Designing a minibinder against a Clostridiaceae PTS EIIA domain

The target, a PTS EIIA type-2 domain-containing protein from Clostridiaceae: MDKVTSIFQKNHIKLNIDIRHKEETLRYLAELALDVGVSHDLVQTYESMLKREGEFTTGFGEGFAIPHAKCASIVKPGVFLVKLKSPIDWNAIDGEPVSLIIGLLTPAENNGSIHLTLLASLSRKLMEEDFKKRFFLSHDQDELFNLITEALTAFENE

The starting binder, 84 residues long: NDDTYEDILDRVKAVNRAAKIAKEEDDEESLSGVIKMLKQLFKQVLEFAKDNKGDEDLVKKAKHLIMYLFVLITELLDELDEDD

Predicted starting complex, target first:
């Protein structure tokens, strides 16, 4: 069984989402995680992401945020993509608003560093200008699925 | 600001060493102290990139440092949470 398909599937991708506030976006991610069976507790998942966000912004910059949480309500690792209709404030490191939200949820008892490895792999691919441009310009769920899978596959080859 | 890339890189190396020590000590004060240093260093790297906007290679190097620091601060924040 492909490890990437166990953590990222097409129904983890939501496009053209009209949410205007960071906290509502985090709640939307928690709802999505519950809906696809990655989470069994919406409130705990939401509160864990909110707590992490309050410690230091997950707004990587250049239009991206990578909200994440490691908590007991997560039953298996999950990657999610939410593309917002309009950019919103995320208090990102570079001061720019974000429209591409890559959610990263891992179980509390997971092997320590899997979410750090996933975060590094995603961040590395997002530094590639051609990858980033395709990612921002795409309105195609299949293309976006392949782009994220490419980034996650680089993680597996380490 | 007259900081060179080498000046910025030296500060990143120093924070990385402080982070390793703080992880070994695994106490809230040491970890919180390094996280504060990291937050200040982010601002310095962003200012360096802004000051060198016309030099594509320096901007690219600064962005790689930002990515590295982002992963590092996430790791330290995880360490704080695991002490709960």
């Amino acid at each position: 069984m492909d490890k990437v398909t166990s953590i990222f599937q097409k129904n983890h991708i939501k496009l053209n989402i009209d949410i205007r506030h960071k906290e509502e976006t985090l709640r939307y991610l928690a709802e999505l995680a519950l809906d696809v069976g990655v989470s069994h507790d919406l409130v705990q998942t939401y509160e864990s992401m909110l707590k992490r966000e309050g410690e230091f912004t997950t707004g990587f910059g250049e239009g991206f945020a990578i909200p994440h949480a490691k908590c007991a309500s997560i039953v298996k690792p999950g990657v999610f993509l939410v593309k917002l209709k309009s950019p919103i404030d995320w208090n990102a490191i570079d001061g720019e608003p974000v429209s591409l939200i890559i959610g990263l949820l891992t179980p509390a008892e997971n092997n320590g560093s899997i979410h750090l490895t996933l975060l590094a792999s995603l961040s590395r691919k997002l530094m590639e200008e051609d990858f980033k441009k395709r990612f921002f310009l795409s309105h195609d769920q299949d293309e976006l699925f392949n782009l994220i899978t490419e980034a996650l596959t680089a993680f597996e080859n380490e | 600001n007259d900081d060179t890339y080498e000046d910025i890189l030296d500060r990143v190396k120093a924070v990385n060493r402080a982070a390793k020590i703080a992880k070994e000590e695994d106490d809230e004060e040491s970890l919180s102290g390094v996280i504060k240093m990291l937050k200040q260093l982010f601002k310095q790297v962003l200012e360096f990139a802004k000051d060198n906007k016309g030099d594509e290679d320096l901007v690219k190097k600064a962005k790689h440092l930002i990515m590295y620091l982002f992963v590092l601060i996430t790791e330290l924040l995880d360490e704080l949470d695991e002490d709960d």

The binder's second and third helices face the target. There, a loop surface including F56, F60 and I93 adjoins a helical stretch bearing L116, L119, S123 and M127, along with polar residues such as R52, H68 and H115. All structures and binding effects here are computed, not measured in a laboratory. Each variant puts substitutions into the incumbent, the best binder so far.

If the starting binder acquires M67N and T74F, which way does binding move? Result: Probably nowhere; the prediction stays flat. N67 trades methionine's contact with the target's F60 for one with R124, and hydrogen-bonds to S123. F74 gives up threonine's hydrogen bond to the target's R52 but reaches F56 and T58. Gains and losses may cancel, and neither substitution is kept.

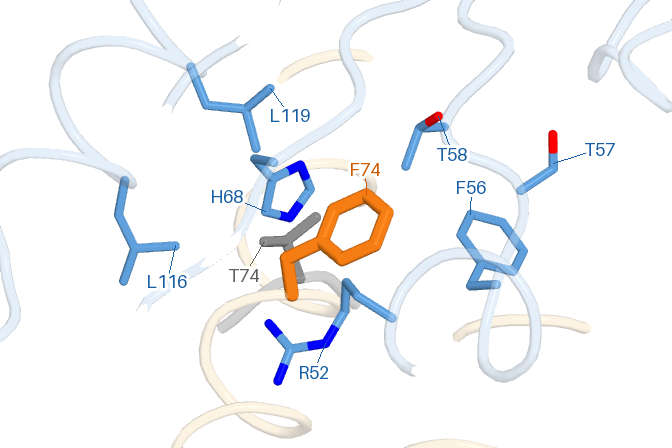
T74F near the target's R52, F56 and H68, with the old side chain gray, the new one orange and target residues blue. In every panel, a dashed line is a polar contact in that particular model; a bond that most other predictions lack is treated as absent in the text.

Do M67I and L77K make the binder less effective? Result: Yes, far less, by prediction. M67 lies against the target's F60 and S123, and L77 against R52 and E55, but the variant has no reliable modelled placement. A lysine beside the target's R52 could be unfavorable, though that is conjecture.

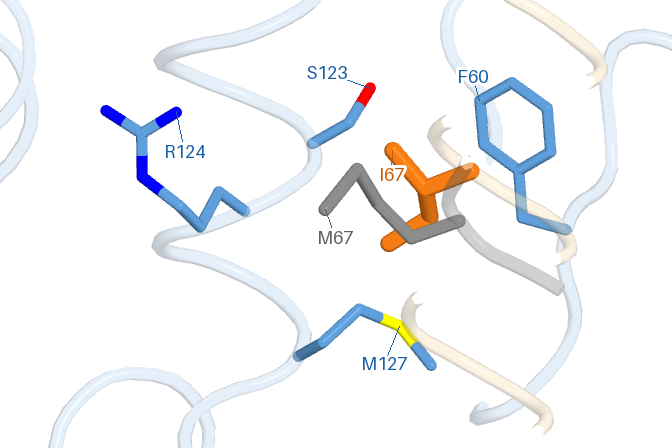
M67I beside the target's F60, S123, R124 and M127.

How do K39M and M67V alter the interaction? Result: They leave its predicted strength essentially unaltered, and the incumbent stays. M39 still touches the target's F56 but cannot make lysine's hydrogen bond to the E55 backbone. The shorter V67 keeps the target's S123 and loses F60. Neither lost contact seems essential.

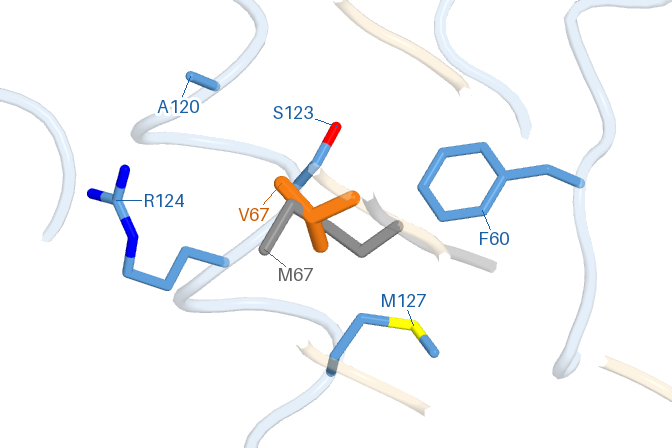
M67V with the target's F60, S123 and R124.

Suppose the incumbent takes on I66F and M67V: where does binding go? Result: Upward, the prediction says, and this variant becomes the incumbent. I66 only grazes the target's I93, whereas F66 rests against F60, I93 and M127. V67 retains methionine's partners, while the binder's K63 loses a salt bridge to the target's E62. The ring plausibly fills a hydrophobic space, although its effect is not separated from valine's.

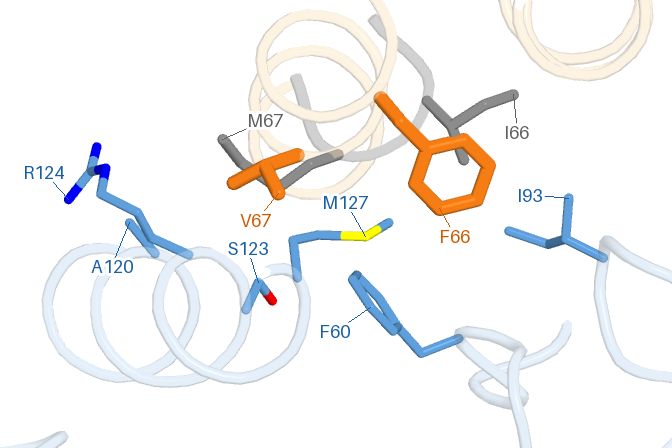
I66F and M67V facing the target's F60, I93, S123 and M127.

Does E75G render the binder less effective? Result: Yes, predicted binding weakens. Glutamate leans on the target's L116, which glycine hardly reaches, and the binder's V67 and F70 also shed contacts. Glycine probably costs both packing and helix stability.

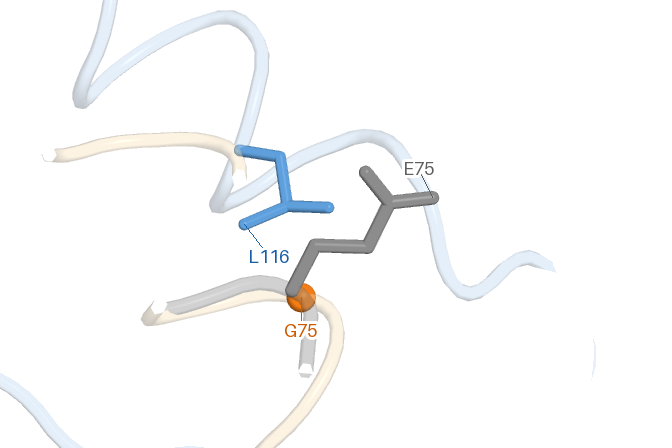
E75G next to the target's L116.

What do K39R and F42Q do to the interaction? Result: It is greatly diminished in the model. R39 keeps contact with the target's F56 and adds a hydrogen bond to the E55 backbone. Q42, however, scarcely meets the target's F56 and I93, both covered by phenylalanine, and the binder's F70 loses I93. Lost hydrophobic packing is a plausible cause, but the substitutions are not tested apart.

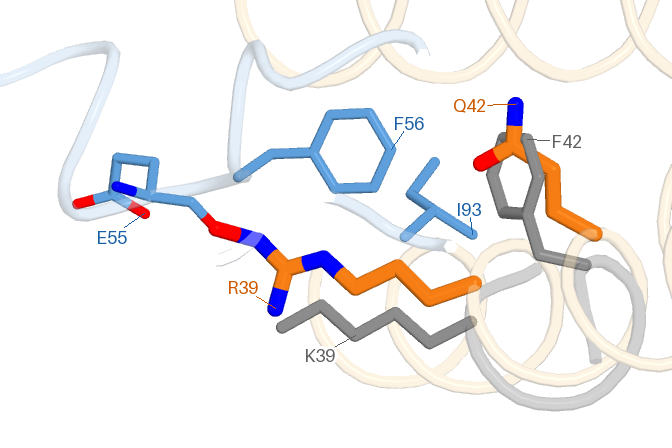
K39R and F42Q near the target's E55, F56 and I93.

Were the incumbent to gain L9K and V15I, which way would binding move? Result: Downward, most likely. Both positions lie in the binder's first helix and have no lasting contact with the target, before or after. The binder's V67 loses the target's F60, but direct contacts explain little; the binder's own fold may be disturbed.

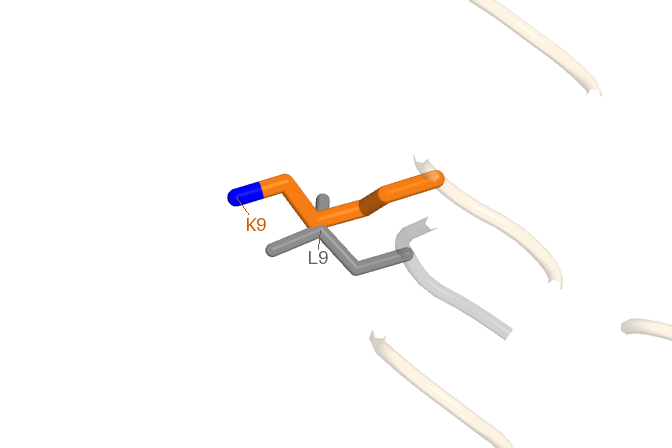
L9K, with no target residue close enough to draw.

Does E75R leave the binder less effective? Result: No, it is predicted to be more effective, and R75 is carried forward. Arginine lies against the target's L116, just as glutamate does. Elsewhere, the binder's I35 gains the target's F56 while V67 loses F60. The long side chain or reversed charge may help, but no new salt bridge appears, and the contacts leave the gain largely unexplained.

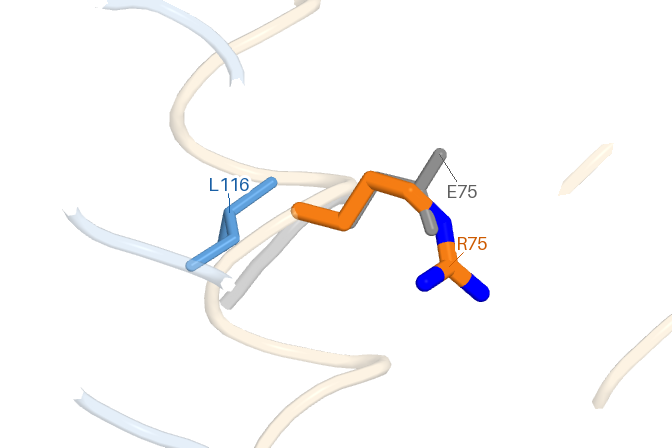
E75R alongside the target's L116.

How do K63P and L77V change the interaction? Result: The computed interaction is severely diminished, and no trustworthy arrangement of the complex emerges. In the incumbent, K63 hydrogen-bonds to the backbone of the target's M127 and forms a salt bridge with E129, while L77 meets R52 and E55. Proline cannot make those bonds and may distort the helix; valine has less reach than leucine. Either could be responsible.

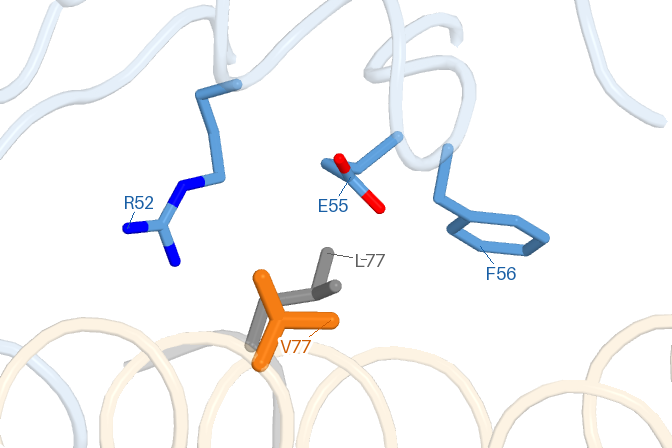
L77V near the target's R52, E55 and F56.

With I73H and D78F in the incumbent, where does binding head? Result: Downward, according to the model. H73 still touches the target's F56, though it is more polar than isoleucine. F78 exchanges a hydrogen bond to the target's H115 for packing against K70, G112, H115 and L116. Meanwhile the binder's T74 loses its bond to the target's R52, and I35 and F70 lose hydrophobic contacts, which may outweigh the added packing.

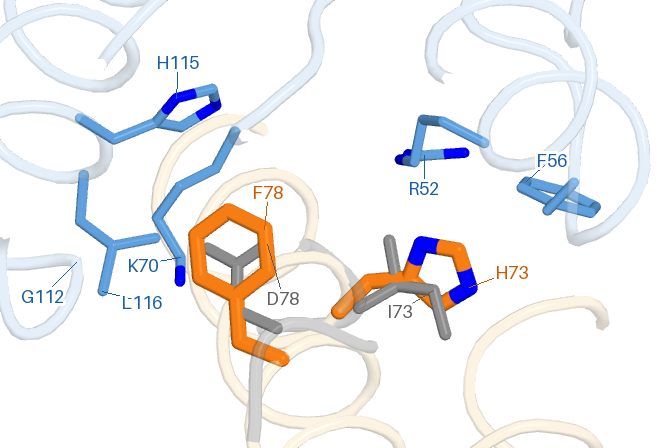
I73H and D78F among the target's F56, K70, H115 and L116.

Is the binder less effective with V71R and D81L? Result: Yes, predicted binding falls sharply. R71 meets the target's A120, as valine does, but brings bulk and charge to a small nonpolar spot. L81 touches the target's K51, R52 and E55 without aspartate's salt bridge to K51. The binder's I35, F66 and V67 all lose contacts, suggesting a poorer overall fit.

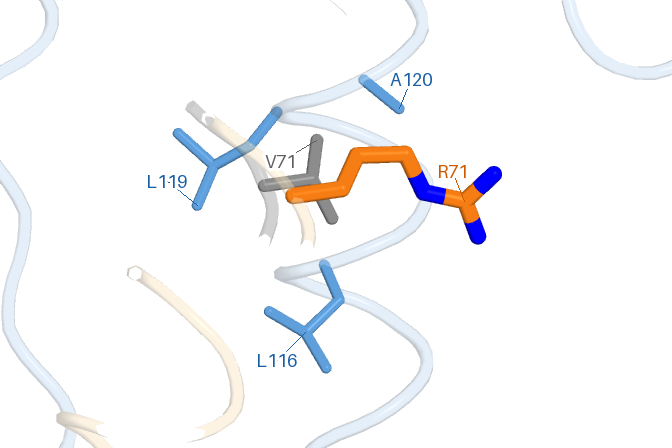
V71R facing the target's L116, L119 and A120.

How does L46V alter the interaction? Result: It diminishes it, by prediction. Leucine, in the second helix, spans the target's I93 and D94; valine reaches only I93. The binder's I35, F70 and L77 also lose contacts. Leucine's extra length seems to help seat the binder on this loop.

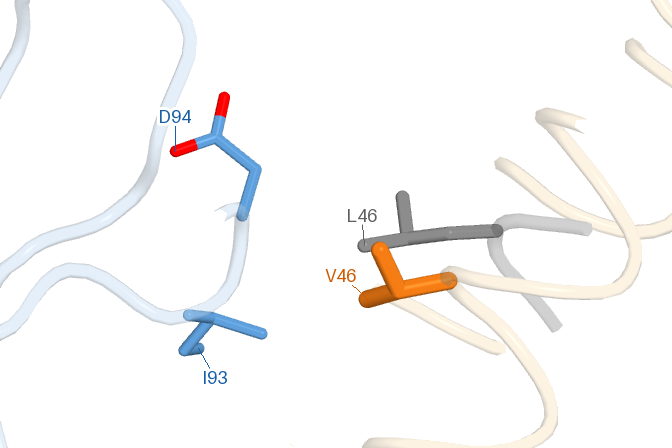
L46V beside the target's I93 and D94.

If the incumbent acquires I35Y and K63D, which direction does binding take? Result: Steeply downward, most likely. Y35 nearly loses isoleucine's contact with the target's F56. D63 still touches the target's M127 but forfeits both the backbone hydrogen bond and the salt bridge to E129. An acid near that glutamate is probably unwelcome, though tyrosine may share the blame.

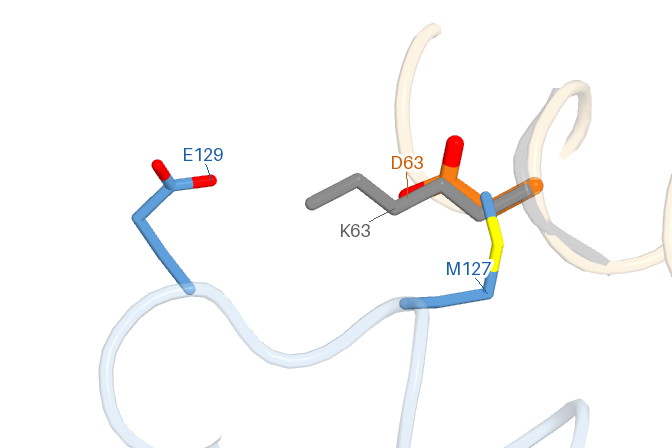
K63D near the target's M127 and E129.

Does I35F make the binder less effective? Result: No, it is predicted to be about equally effective, so I35 stays. Phenylalanine keeps the target's F56 and adds E55, while the binder's T74 loses the target's L119. This position apparently accommodates a ring without profiting from it.

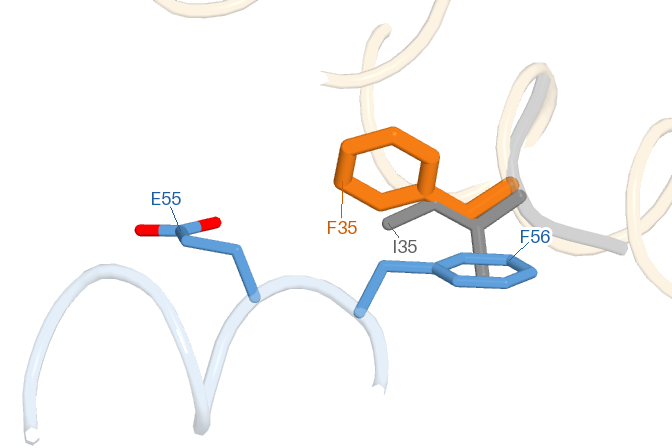
I35F by the target's E55 and F56.

What does D81N do to the interaction? Result: It leaves the modelled interaction much the same and is not kept. The salt bridge to the target's K51 becomes a hydrogen bond, and the binder no longer holds a negative charge near the target's E55. Weaker attraction and less repulsion may balance.

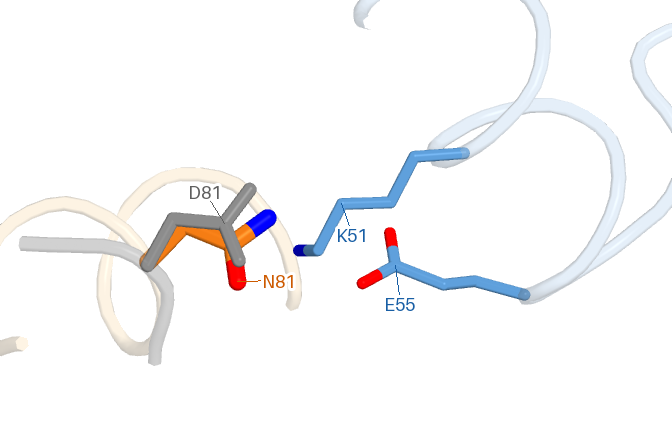
D81N with the target's K51 and E55.

Given F66H and R75Y, which way does binding move? Result: Far downward, the model predicts. H66 keeps the target's I93 but loses F60 and M127, and the binder's K63 loses its bond to the M127 backbone. Y75 still meets the target's L116, without arginine's charge. A smaller, more polar ring at position 66 may suit the hydrophobic patch poorly, but either substitution could contribute.

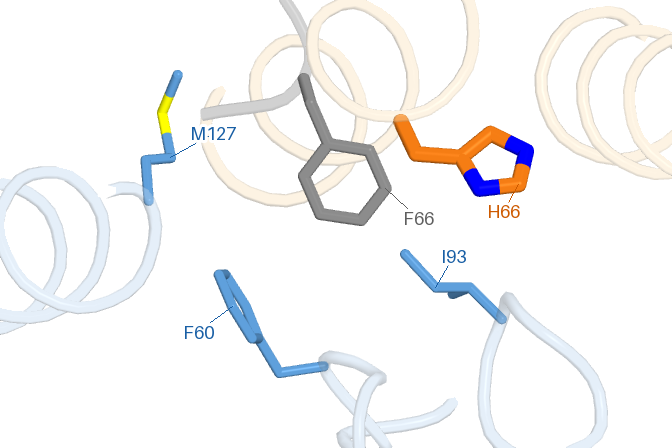
F66H facing the target's F60, I93 and M127.

Do T74D and D78I render the binder less effective? Result: No, more effective by prediction, and both are kept. T74 hydrogen-bonds to the target's R52 and H68; D74 forms a salt bridge with R52 and hydrogen-bonds to both H68 and H115. I78 gives up aspartate's bond to the target's H115 and lies against K70 and L116. The binder's D81 and E82 lose their salt bridges. The acid in effect moves one helical turn into a site that appears to suit it, though the gain belongs to the pair.

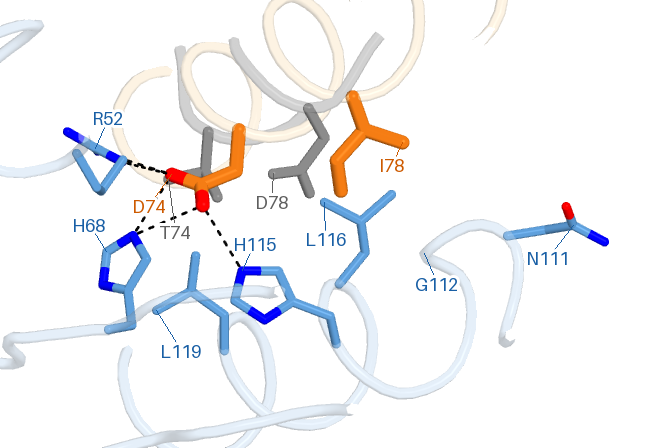
T74D and D78I among the target's R52, H68, H115 and L116.

This variant is the best overall. It carries I66F, M67V, T74D, E75R and D78I, has a confidently modelled interface, and is predicted to bind far better than the starting design.

The final sequence: NDDTYEDILDRVKAVNRAAKIAKEEDDEESLSGVIKMLKQLFKQVLEFAKDNKGDEDLVKKAKHLFVYLFVLIDRLLIELDEDD

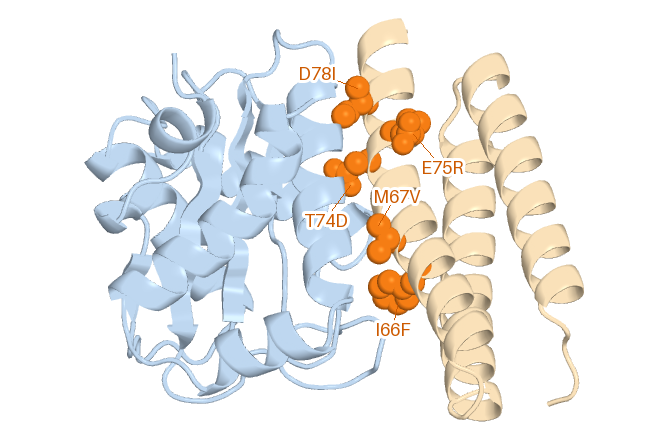
The final complex, with the target pale blue, the binder pale orange and side chains changed from the start as orange spheres.

What does this target want? The predictions favor hydrophobic cover over its F56, F60 and I93, supplied by the binder's F42, L46, F66, F70 and I73. They favor compact V71 against the target's A120, L77 against R52 and E55, and arginine at binder position 75 beside L116. Charges pair up in the best design: the binder's K63 faces the target's E129, and D74, accompanied by nonpolar I78, faces R52 and two histidines. Binder positions 35, 67 and 81 allow some variety.

The predictions argue against shortening the binder's L46 or placing glycine at 75. With less certainty, since these substitutions come in pairs, they discourage polar residues at 42, 66 and 73, proline or an acid at 63, arginine at 71, replacing L77, and disturbing the first helix.